# Shaping a minibinder against a Vibrio hydrolase

A tyrosine stands out from a helix on the surface of a linear amide C-N hydrolase from Vibrio, with small and aliphatic side chains around it and acidic ones farther along. This patch is the starting point for an 87-residue helical minibinder.

Target sequence, possibly one domain of the enzyme: MKENHRKFSTKFRANDRISTYFNFLELLTMCTRIVYQTNSEKFITGRGMDWNDPTSKFAVIALPRGLKQSGGNYENALTWTSKYGSVFTAMYDSASSDGLNEAGLAANALYFAEADYGDYTKSEKPVISVGAWTQYFLDNFATVKEAVDAMREPEFVICAPALANGRAATAHVSLSDEQGDSAILEYINGELVIHHGNQYTVMTNSPTFDEQLAINSYWKLVGGNRMLPGTINAADRFVRVDYFLESTPKFEDGAPAVAAAMSIMRSIGVPLGMEDPDHPNISATLWRSLADHSNKTYYLESSRQPGLFWVDLNKVDLNEGAPIVGTVVDGPAAFGDVSESLSPMKMITWM

Starting binder: MEEYRKIMDILVEAGKKLNAPESVKLNVYAALTALYQYYAYYESPLAEKYREELKRKARDLYADVDELGVDEELAEKLKEAAEILMR

Predicted starting complex, target first:
């Protein structure tokens, strides 16, 4: 057998490990983010976390204003003090993956194998862990425009340390706000590429955002509503959810719109335990979140237990000096409105 | 594989600059999508199927490059890219 997939797999793993386009396992690490619009010009950002470690630990944590933050364990770490309180989902007790602040800004970090932040050791700027990058936005900005303006000349450099599962923590970030503005932030070849505009309502993983826009244009031209790509790959999920956003009515603000946004997020879910004969650890959807911008409410639905819980930031003490509080995602208390039943937690050290 | 990454960049640039009818734009986007699919399935038993599909889309692109409405320099890059992909 001269040309079998085992031969190509070995060659790809041995020769192409440096190139992020050629690592097939990294292409199977999957996440999806959307911005859904209601019939009253209000918005809900949805995010699915698809991950290949089913034992991953997640917690939803609320942080007050005035909290002193460090960008990580670096000699020249970036420091800041939070201007806004927020709620976010912590991953591995070391990273902020997804969240909403009291001003209505949402930030979502999705795995992105191609991310190239450059060499932070060659810069005199302060260092921030990629695990703190979304929290930096949630802590400091009220709008996408403010955040984008700050990032056009960033005062820090990013480091991507290894995650607890041994992978490099490479990500790109989406931002969305109460006015429906949006931005996609990708470090490509050491340079920050920003797509800023309210038309950018979808982000997944690889390939780059410009490449996904081109792929989506192909499917629009050949299929429209008749032929959608059906795989769990990031570009296929981008195309499907972009179509579903366009095709779903703009429902009324409140429960109808929340239900609609969640329905779209469920449509691109990856079943637990799904396998490919050549790739036994396909990322499954572990949870879905919604950030209801105007109502300042953060919803989370775990795939590992049937149920939905949420935190209404209007019900959480966000005053300077308030305790850090949260709940474990797959815990017995993670059901319904948990805003007033969160437990004290220790601050995460960003890694 | 650096060569294929460079080709992807050329196809993205062409997609941004296309000033042609939708049927002609299709060939640039089709080649880009086929290249992505080949890499997405590189370790799969289906890799050869996707490689053959990429060759077909590259031939279609090569045939239409002069009708894409892009400048002469980009047109030459697209012809060279398509020739590489057809191998």
């Amino acid at each position: 057998m001269k040309e079998n997939h085992r031969k190509f797999s070995t060659k790809f793993r041995a020769n192409d490990r440096i190139s992020t386009y050629f690592n097939f396992l990294e292409l199977l690490t999957m996440c999806t983010r959307i911005v859904y619009q209601t019939n009253s010009e209000k918005f809900i950002t949805g995010r699915g976390m698809d991950w290949n470690d089913p034992t991953s630990k997640f917690a939803v944590i609320a942080l007050p204003r005035g909290l002193k933050q460090s960008g990580g364990n670096y000699e020249n770490a970036l420091t800041w003090t939070s201007k806004y309180g927020s709620v976010f989902t912590a991953m591995y007790d070391s990273a902020s993956s997804d969240g909403l602040n009291e001003a209505g800004l949402a930030a979502n970090a999705l795995y992105f194998a191609e991310a190239d932040y450059g060499d932070y050791t060659k810069s005199e700027k302060p260092v921030i862990s990629v695990g703190a990058w979304t929290q930096y936005f949630l802590d400091n900005f009220a709008t996408v425009k403010e955040a984008v303006d700050a990032m056009r000349e960033p005062e820090f450099v990013i480091c991507a340390p290894a995650l607890a599962n041994g992978r490099a923590a490479t990500a790109h970030v989406s931002l969305s706000d109460e006015q429906g503005d949006s931005a996609i932030l990708e470090y490509i070849n050491g340079e920050l590429v920003i797509h800023h505009g309210n038309q950018y309502t979808v982000m997944t993983n690889s390939p780059t955002f410009d490449e996904q826009l081109a792929i989506n244009s192909y499917w629009k031209l050949v299929g429209g509503n008749r032929m959608l790509p059906g795989t769990i790959n990031a570009a296929d999920r981008f195309v499907r959810v972009d179509y579903f956003l366009e095709s779903t009515p703009k429902f009324e603000d409140g429960a109808p719109a929340v239900a609609a946004a969640m329905s779209i997020m469920r449509s691109i879910g990856v079943p637990l335990g799904m396998e490919d004969p050549d790739h036994p650890n396909i990322s499954a959807t572990l949870w879905r979140s919604l950030a209801d911008h105007s109502n300042k409410t953060y919803y989370l639905e775990s795939s590992r237990q049937p149920g939905l819980f949420w935190v209404d930031l209007n019900k959480v003490d966000l005053n300077e000096g308030a305790p850090i509080v949260g709940t474990v995602v797959d815990g017995p208390a993670a059901f319904g409105d948990v805003s007033e039943s969160l437990s004290p937690m220790k601050m995460i050290t960003w890694m | 594989m650096e060569e294929y990454r460079k080709i992807m960049d050329i196809l993205v640039e062409a997609g941004k600059k296309l000033n042609a009818p939708e049927s002609v734009k299709l060939n640039v986007y089709a080649a880009l999508t086929a290249l992505y699919q080949y890499y997405a399935y590189y370790e799969s038993p289906l890799a050869e199927k996707y490689r053959e599909e990429l060759k077909r889309k590259a031939r279609d692109l090569y045939a239409d490059v002069d009708e894409l409405g892009v400048d002469e320099e980009l047109a030459e890059k697209l012809k060279e890219a398509a020739e590489i992909l057809m191998r």

The tyrosine is target Tyr218, and the binder's second helix lies against it through Leu26, Tyr29, Ala30 and Thr33. The first helix faces target Asp210 and Glu211. All structures and outcomes here come from computer predictions, not measurements. Each candidate carries mutations in the binder and is compared with the template, the best design up to that point.

## 1. L32V/S44N

L32V/S44N is a far better predicted binder than the starting design and becomes the template. Leu32, in helix 2, lies against target Ala214 and Ile215, whereas the shorter valine meets only Ala214. Loop residue 44 gives up a glancing contact with target Asp278. The binder shifts, perhaps because valine lets the helix settle more comfortably, but the contacts reveal neither the cause of the gain nor which mutation supplies it.

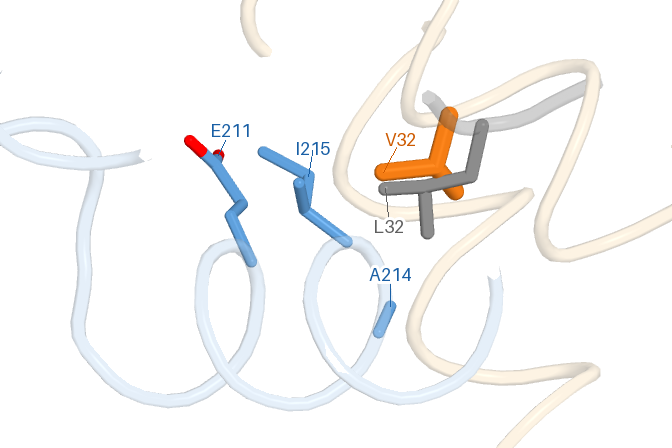
L32V beside target Glu211, Ala214 and Ile215, with the old side chain gray, the new one orange and target residues blue. The close-ups each come from a single predicted structure, whose polar contacts are dashed; the text follows the consensus of the predictions, so the two can differ.

## 2. L26N/Y36H/E48D

With L26N/Y36H/E48D, predicted affinity decreases, and the template stays. Leu26 covers target Tyr218, Leu221 and Val222, but the polar asparagine reaches only Leu221. His36 retains the tyrosine's partners, target Pro207, Ile215 and Ala235, and position 48 in helix 3 has no lasting contact in either form. Lost hydrophobic packing at position 26 is a plausible cause, though it is not tested alone.

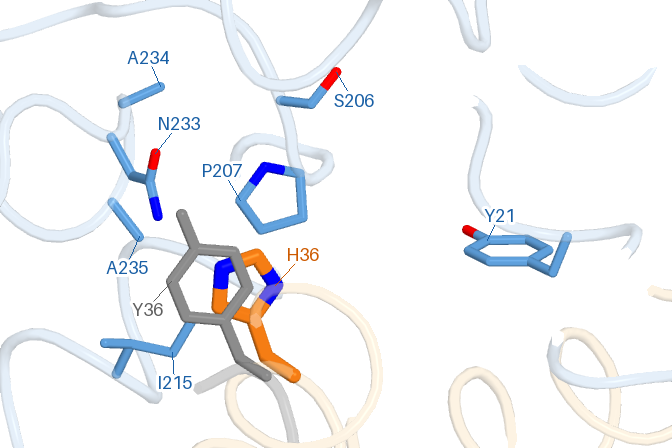
Y36H with target Pro207, Ile215, Ala235 and nearby residues.

## 3. E3D/A40Y/P45E

E3D/A40Y/P45E leaves predicted affinity essentially unchanged and is not adopted. Ala40 in helix 2 only grazes target Leu25, while tyrosine reaches target Leu27 and Asn233 and hydrogen-bonds to the latter. Binder Tyr39 also finds target Ile18 as the pose moves. Positions 3 and 45 stay off the interface, so either the added contacts are worth little or the other mutations offset them.

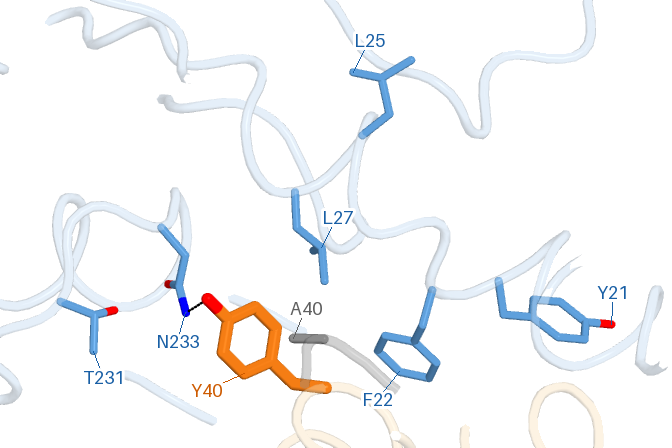
A40Y among target residues including Leu25, Leu27 and Asn233.

## 4. M8H/E48K

M8H/E48K underperforms badly in silico and is discarded. The model cannot place it reliably, so only the old contacts are informative. Met8 in helix 1 rests against target Glu211, and a rigid, polar histidine may fit poorly where a flexible methionine lies. Glu48 has no regular target partner, but its charge reversal could also contribute.

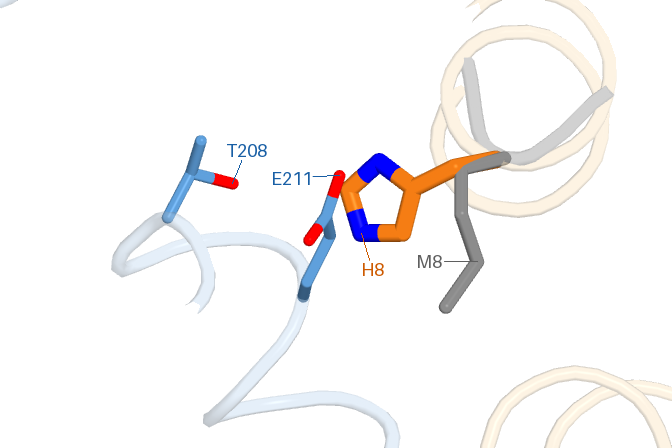
M8H overlaid on the template's pose, near target Thr208 and Glu211.

## 5. A40L

A40L is a better predicted binder and takes over as the template. In place of alanine's faint touch on target Leu25, leucine packs against target Glu26 and Asn233. The binder adjusts, bringing its Tyr38 and Arg51 onto target Phe12 while its Tyr36 leaves target Ala235. Leucine suits a helix and probably fills space that alanine leaves open. Size alone may not suffice, since the candidate with tyrosine here brings no net gain.

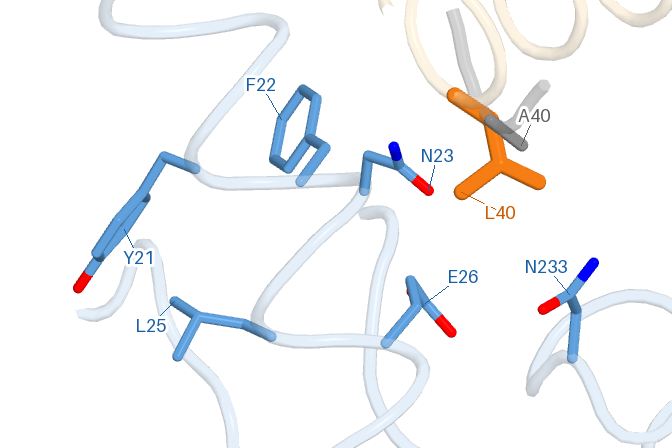
A40L with target Phe22, Leu25, Glu26, Asn233 and their neighbors.

## 6. D9R/E67K

Predicted affinity is about the same for D9R/E67K, so the template is retained. Asp9 in helix 1 sits near the like-charged target Glu211. Arginine removes that apparent repulsion but forms no stable contact, and position 67 in helix 3 remains away from the target. Binder Tyr36 regains target Ala235, while binder Thr33 loses target Ile215. Relieving an unfavorable-looking charge pair need not bring a benefit.

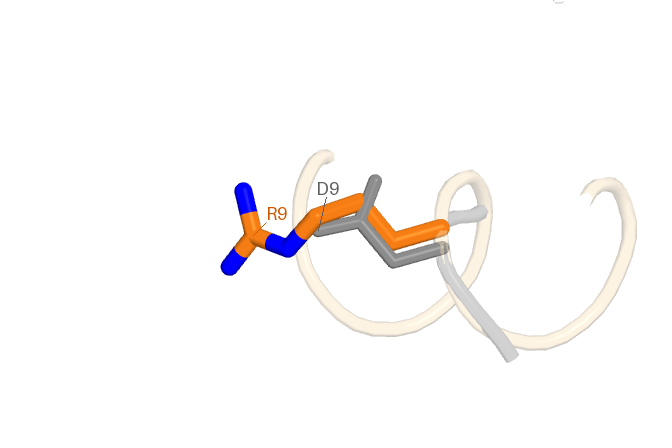
D9R, with no target residue near enough to be drawn.

## 7. V12E/Y29L

V12E/Y29L is a much poorer predicted binder and is set aside. No dependable binding orientation emerges. Binder Val12 lies against target Asp210 and Glu211, where glutamate would crowd negative charges together. Binder Tyr29 spans target Ala214, Ser217, Tyr218 and Leu221, a broad surface that leucine probably cannot cover. Either mutation could account for the decline.

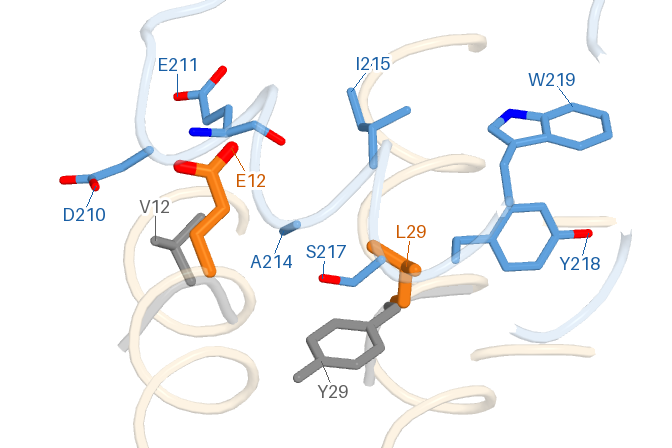
V12E and Y29L superimposed on the template's pose, by target Asp210, Glu211, Ala214, Ser217 and Tyr218.

## 8. Q37L/Y38H

For Q37L/Y38H, predicted affinity falls steeply, and neither mutation is kept. The position of the bound candidate is uncertain. Gln37 has no consistent target contact, but its helix 2 neighbor Tyr38 packs against target Phe12. Histidine offers a smaller, more polar ring and may weaken that aromatic pairing, although an effect of Leu37 cannot be excluded.

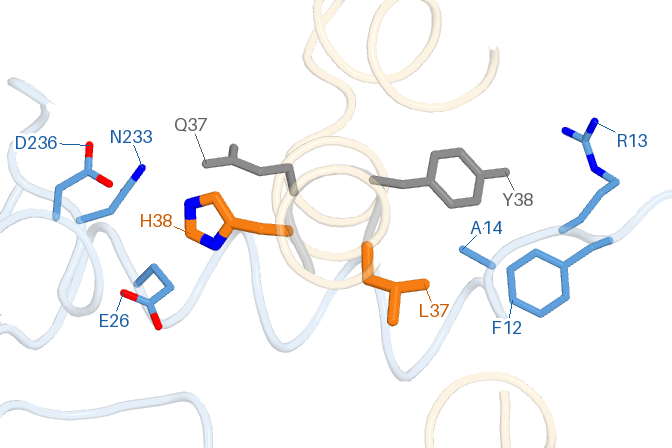
Q37L and Y38H placed on the template's pose, with target Phe12, Arg13, Ala14 and surrounding residues.

## 9. E2S/R51Q/E67K

E2S/R51Q/E67K outperforms the template in silico and replaces it. Near the binder's N terminus, Ser2 settles against target Ile18, which glutamate only brushes. In helix 3, Gln51 exchanges arginine's packing on target Phe12 for hydrogen bonds to that residue's backbone and to target Arg13. A neutral amide plausibly suits this spot better than a second positive charge. Binder Tyr39 also gains target Phe22, while Lys67 makes no contact. The credit belongs to the set, as no mutation is isolated.

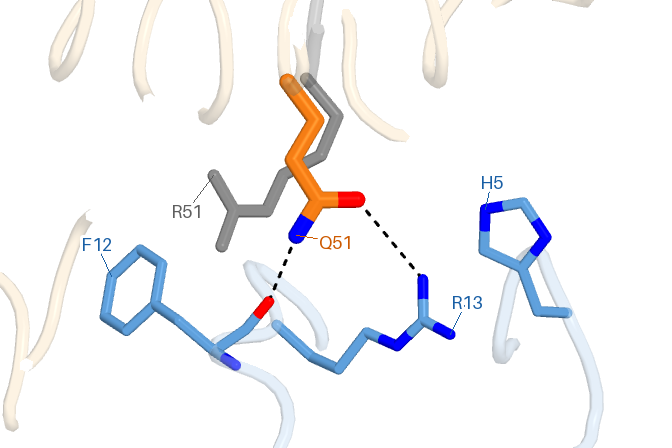
R51Q next to target His5, Phe12 and Arg13.

## 10. R5E

R5E lowers predicted affinity and is not carried forward. Arg5 in helix 1 forms salt bridges with target Glu114 and Glu211. Glutamate loses both and, in a shifted pose, pairs with target Arg17 while approaching the like-charged target Asp16. Binder Asp9 also pairs with target Arg17, but binder Tyr4 loses its hydrogen bond to target Glu211 and its packing on target Phe22. The new interactions apparently do not repay the loss of a cation at the acidic patch.

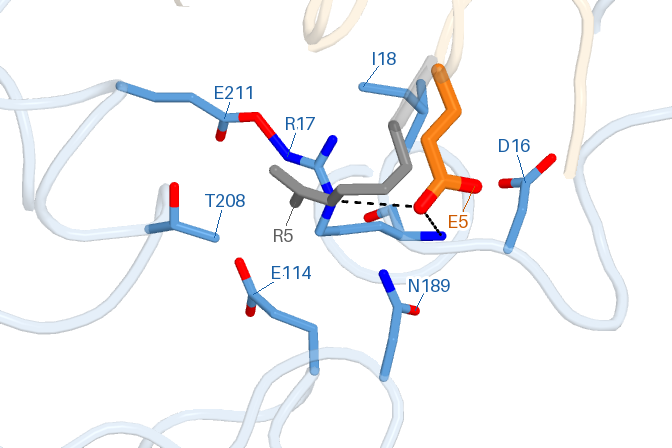
R5E with target Asp16, Arg17, Glu114, Glu211 and nearby residues.

## 11. Y36M

Predicted affinity is far lower with Y36M, and the template keeps its tyrosine. That helix 2 ring packs against target Phe22, Pro207 and Ile215, whereas the methionine candidate has no well-defined placement. Hydrophobicity alone seems insufficient here. A broad, rigid ring probably matters, consistent with histidine preserving the position's contacts in candidate 2, even though that design also scores below its template.

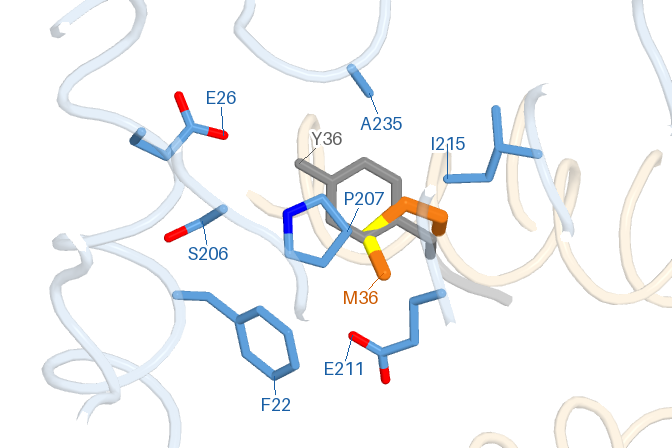
Y36M amid target residues including Phe22, Pro207 and Ile215.

## 12. L35I

L35I is a markedly poorer predicted binder and is dropped. Leu35 in helix 2 packs against target Phe12, but its isomer holds no target contact. Binder Glu3 and Ile7 also come away from that ring, and binder Tyr4 loses its hydrogen bond to target Glu211. Isoleucine branches closer to the backbone, which may disturb the fit around the phenylalanine. Even a conservative mutation can be costly.

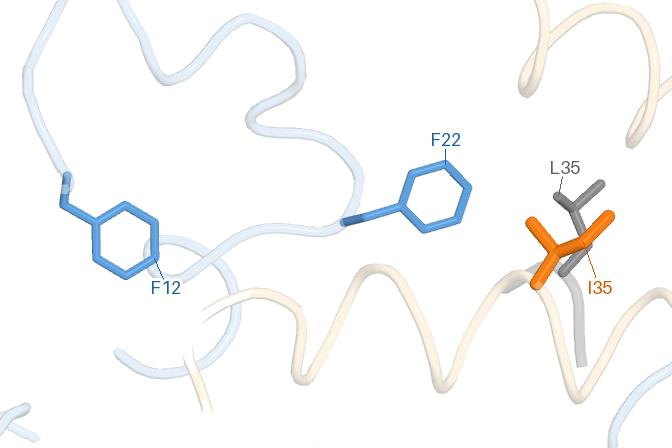
L35I beside target Phe12 and Phe22.

## 13. S2F/E22R/Y41V

S2F/E22R/Y41V greatly underperforms in silico, leaving the template in place. Binder Arg22 preserves glutamate's packing on target Leu221 and adds a hydrogen bond to its backbone. However, binder Phe2 loses serine's contact with target Ile18, and Val41 cannot make tyrosine's hydrogen bond to target Asn233. Helix 1 also gives up packing on target Phe12 and Phe22. These losses seem to outweigh the new bond, though the individual effects cannot be separated.

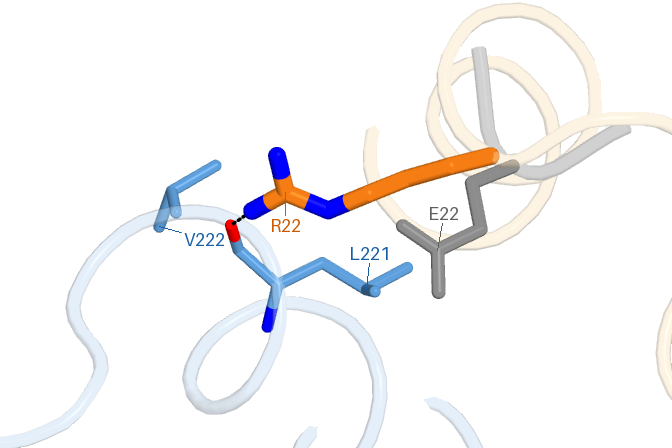
E22R alongside target Leu221 and Val222.

## 14. E48G/L85Y

With E48G/L85Y, predicted affinity decreases sharply, and the candidate is passed over. Its binding geometry is unresolved. Leu85 in helix 4 touches target Phe12, where a bulkier tyrosine may not fit. Glu48 has no persistent target contact, but glycine could loosen helix 3. Every candidate altering position 48 fares worse, always with other mutations, so its role remains open.

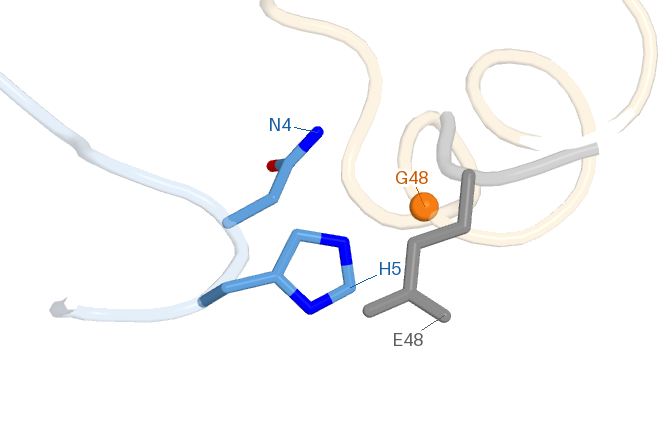
E48G mapped onto the template's pose, near target Asn4 and His5.

## 15. Y41F

Y41F is a poorer predicted binder, so Tyr41 stays. Removing the hydroxyl eliminates the hydrogen bond from this helix 2 residue to target Asn233, which the remaining ring only skims. Binder Tyr4 also loses its hydrogen bond to target Glu211 and its packing on target Phe22. The hydroxyl likely helps hold the interface in register, in keeping with the decline of the valine-bearing candidate.

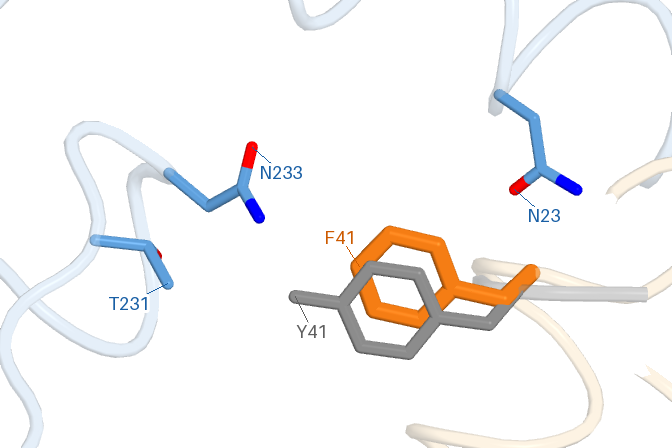
Y41F with target Asn23, Thr231 and Asn233.

## What the target favors

Candidate 9 is the best design overall, carrying E2S/L32V/A40L/S44N/R51Q/E67K. It is a far better predicted binder than the start, and its interface is modelled with confidence.

Final binder: MSEYRKIMDILVEAGKKLNAPESVKLNVYAAVTALYQYYLYYENPLAEKYQEELKRKARDLYADVDKLGVDEELAEKLKEAAEILMR

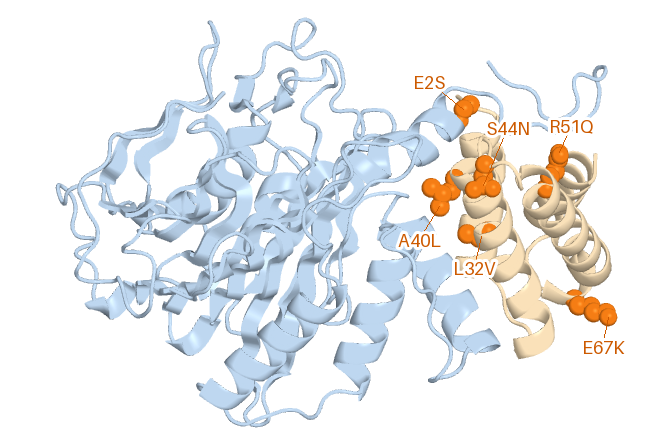
The final complex, with the target pale blue, the binder pale orange and side chains that differ from the start as orange spheres.

The predictions favor a largely hydrophobic face on binder helix 2. Leu26 and Tyr29 cover the region around target Tyr218, Val32 meets target Ala214, and Tyr36 lies against target Phe22, Pro207 and Ile215. Leu40 adds packing near target Asn233. Target Phe12 forms another center, surrounded by binder Ile7, Leu35, Tyr38, Leu54, Ile84 and Leu85.

Polar groups are favored where they have specific partners: binder Arg5 with target Glu114 and Glu211, Tyr41 with target Asn233, and probably Gln51 with the target loop at Phe12 and Arg13.

Single mutations argue against an acid at binder position 5, isoleucine at 35, methionine at 36 and loss of the hydroxyl at 41. Combined mutations suggest, less firmly, avoiding polar or charged replacements at 8, 12 and 26, smaller side chains at 29 and 38, and extra bulk at 2 and 85.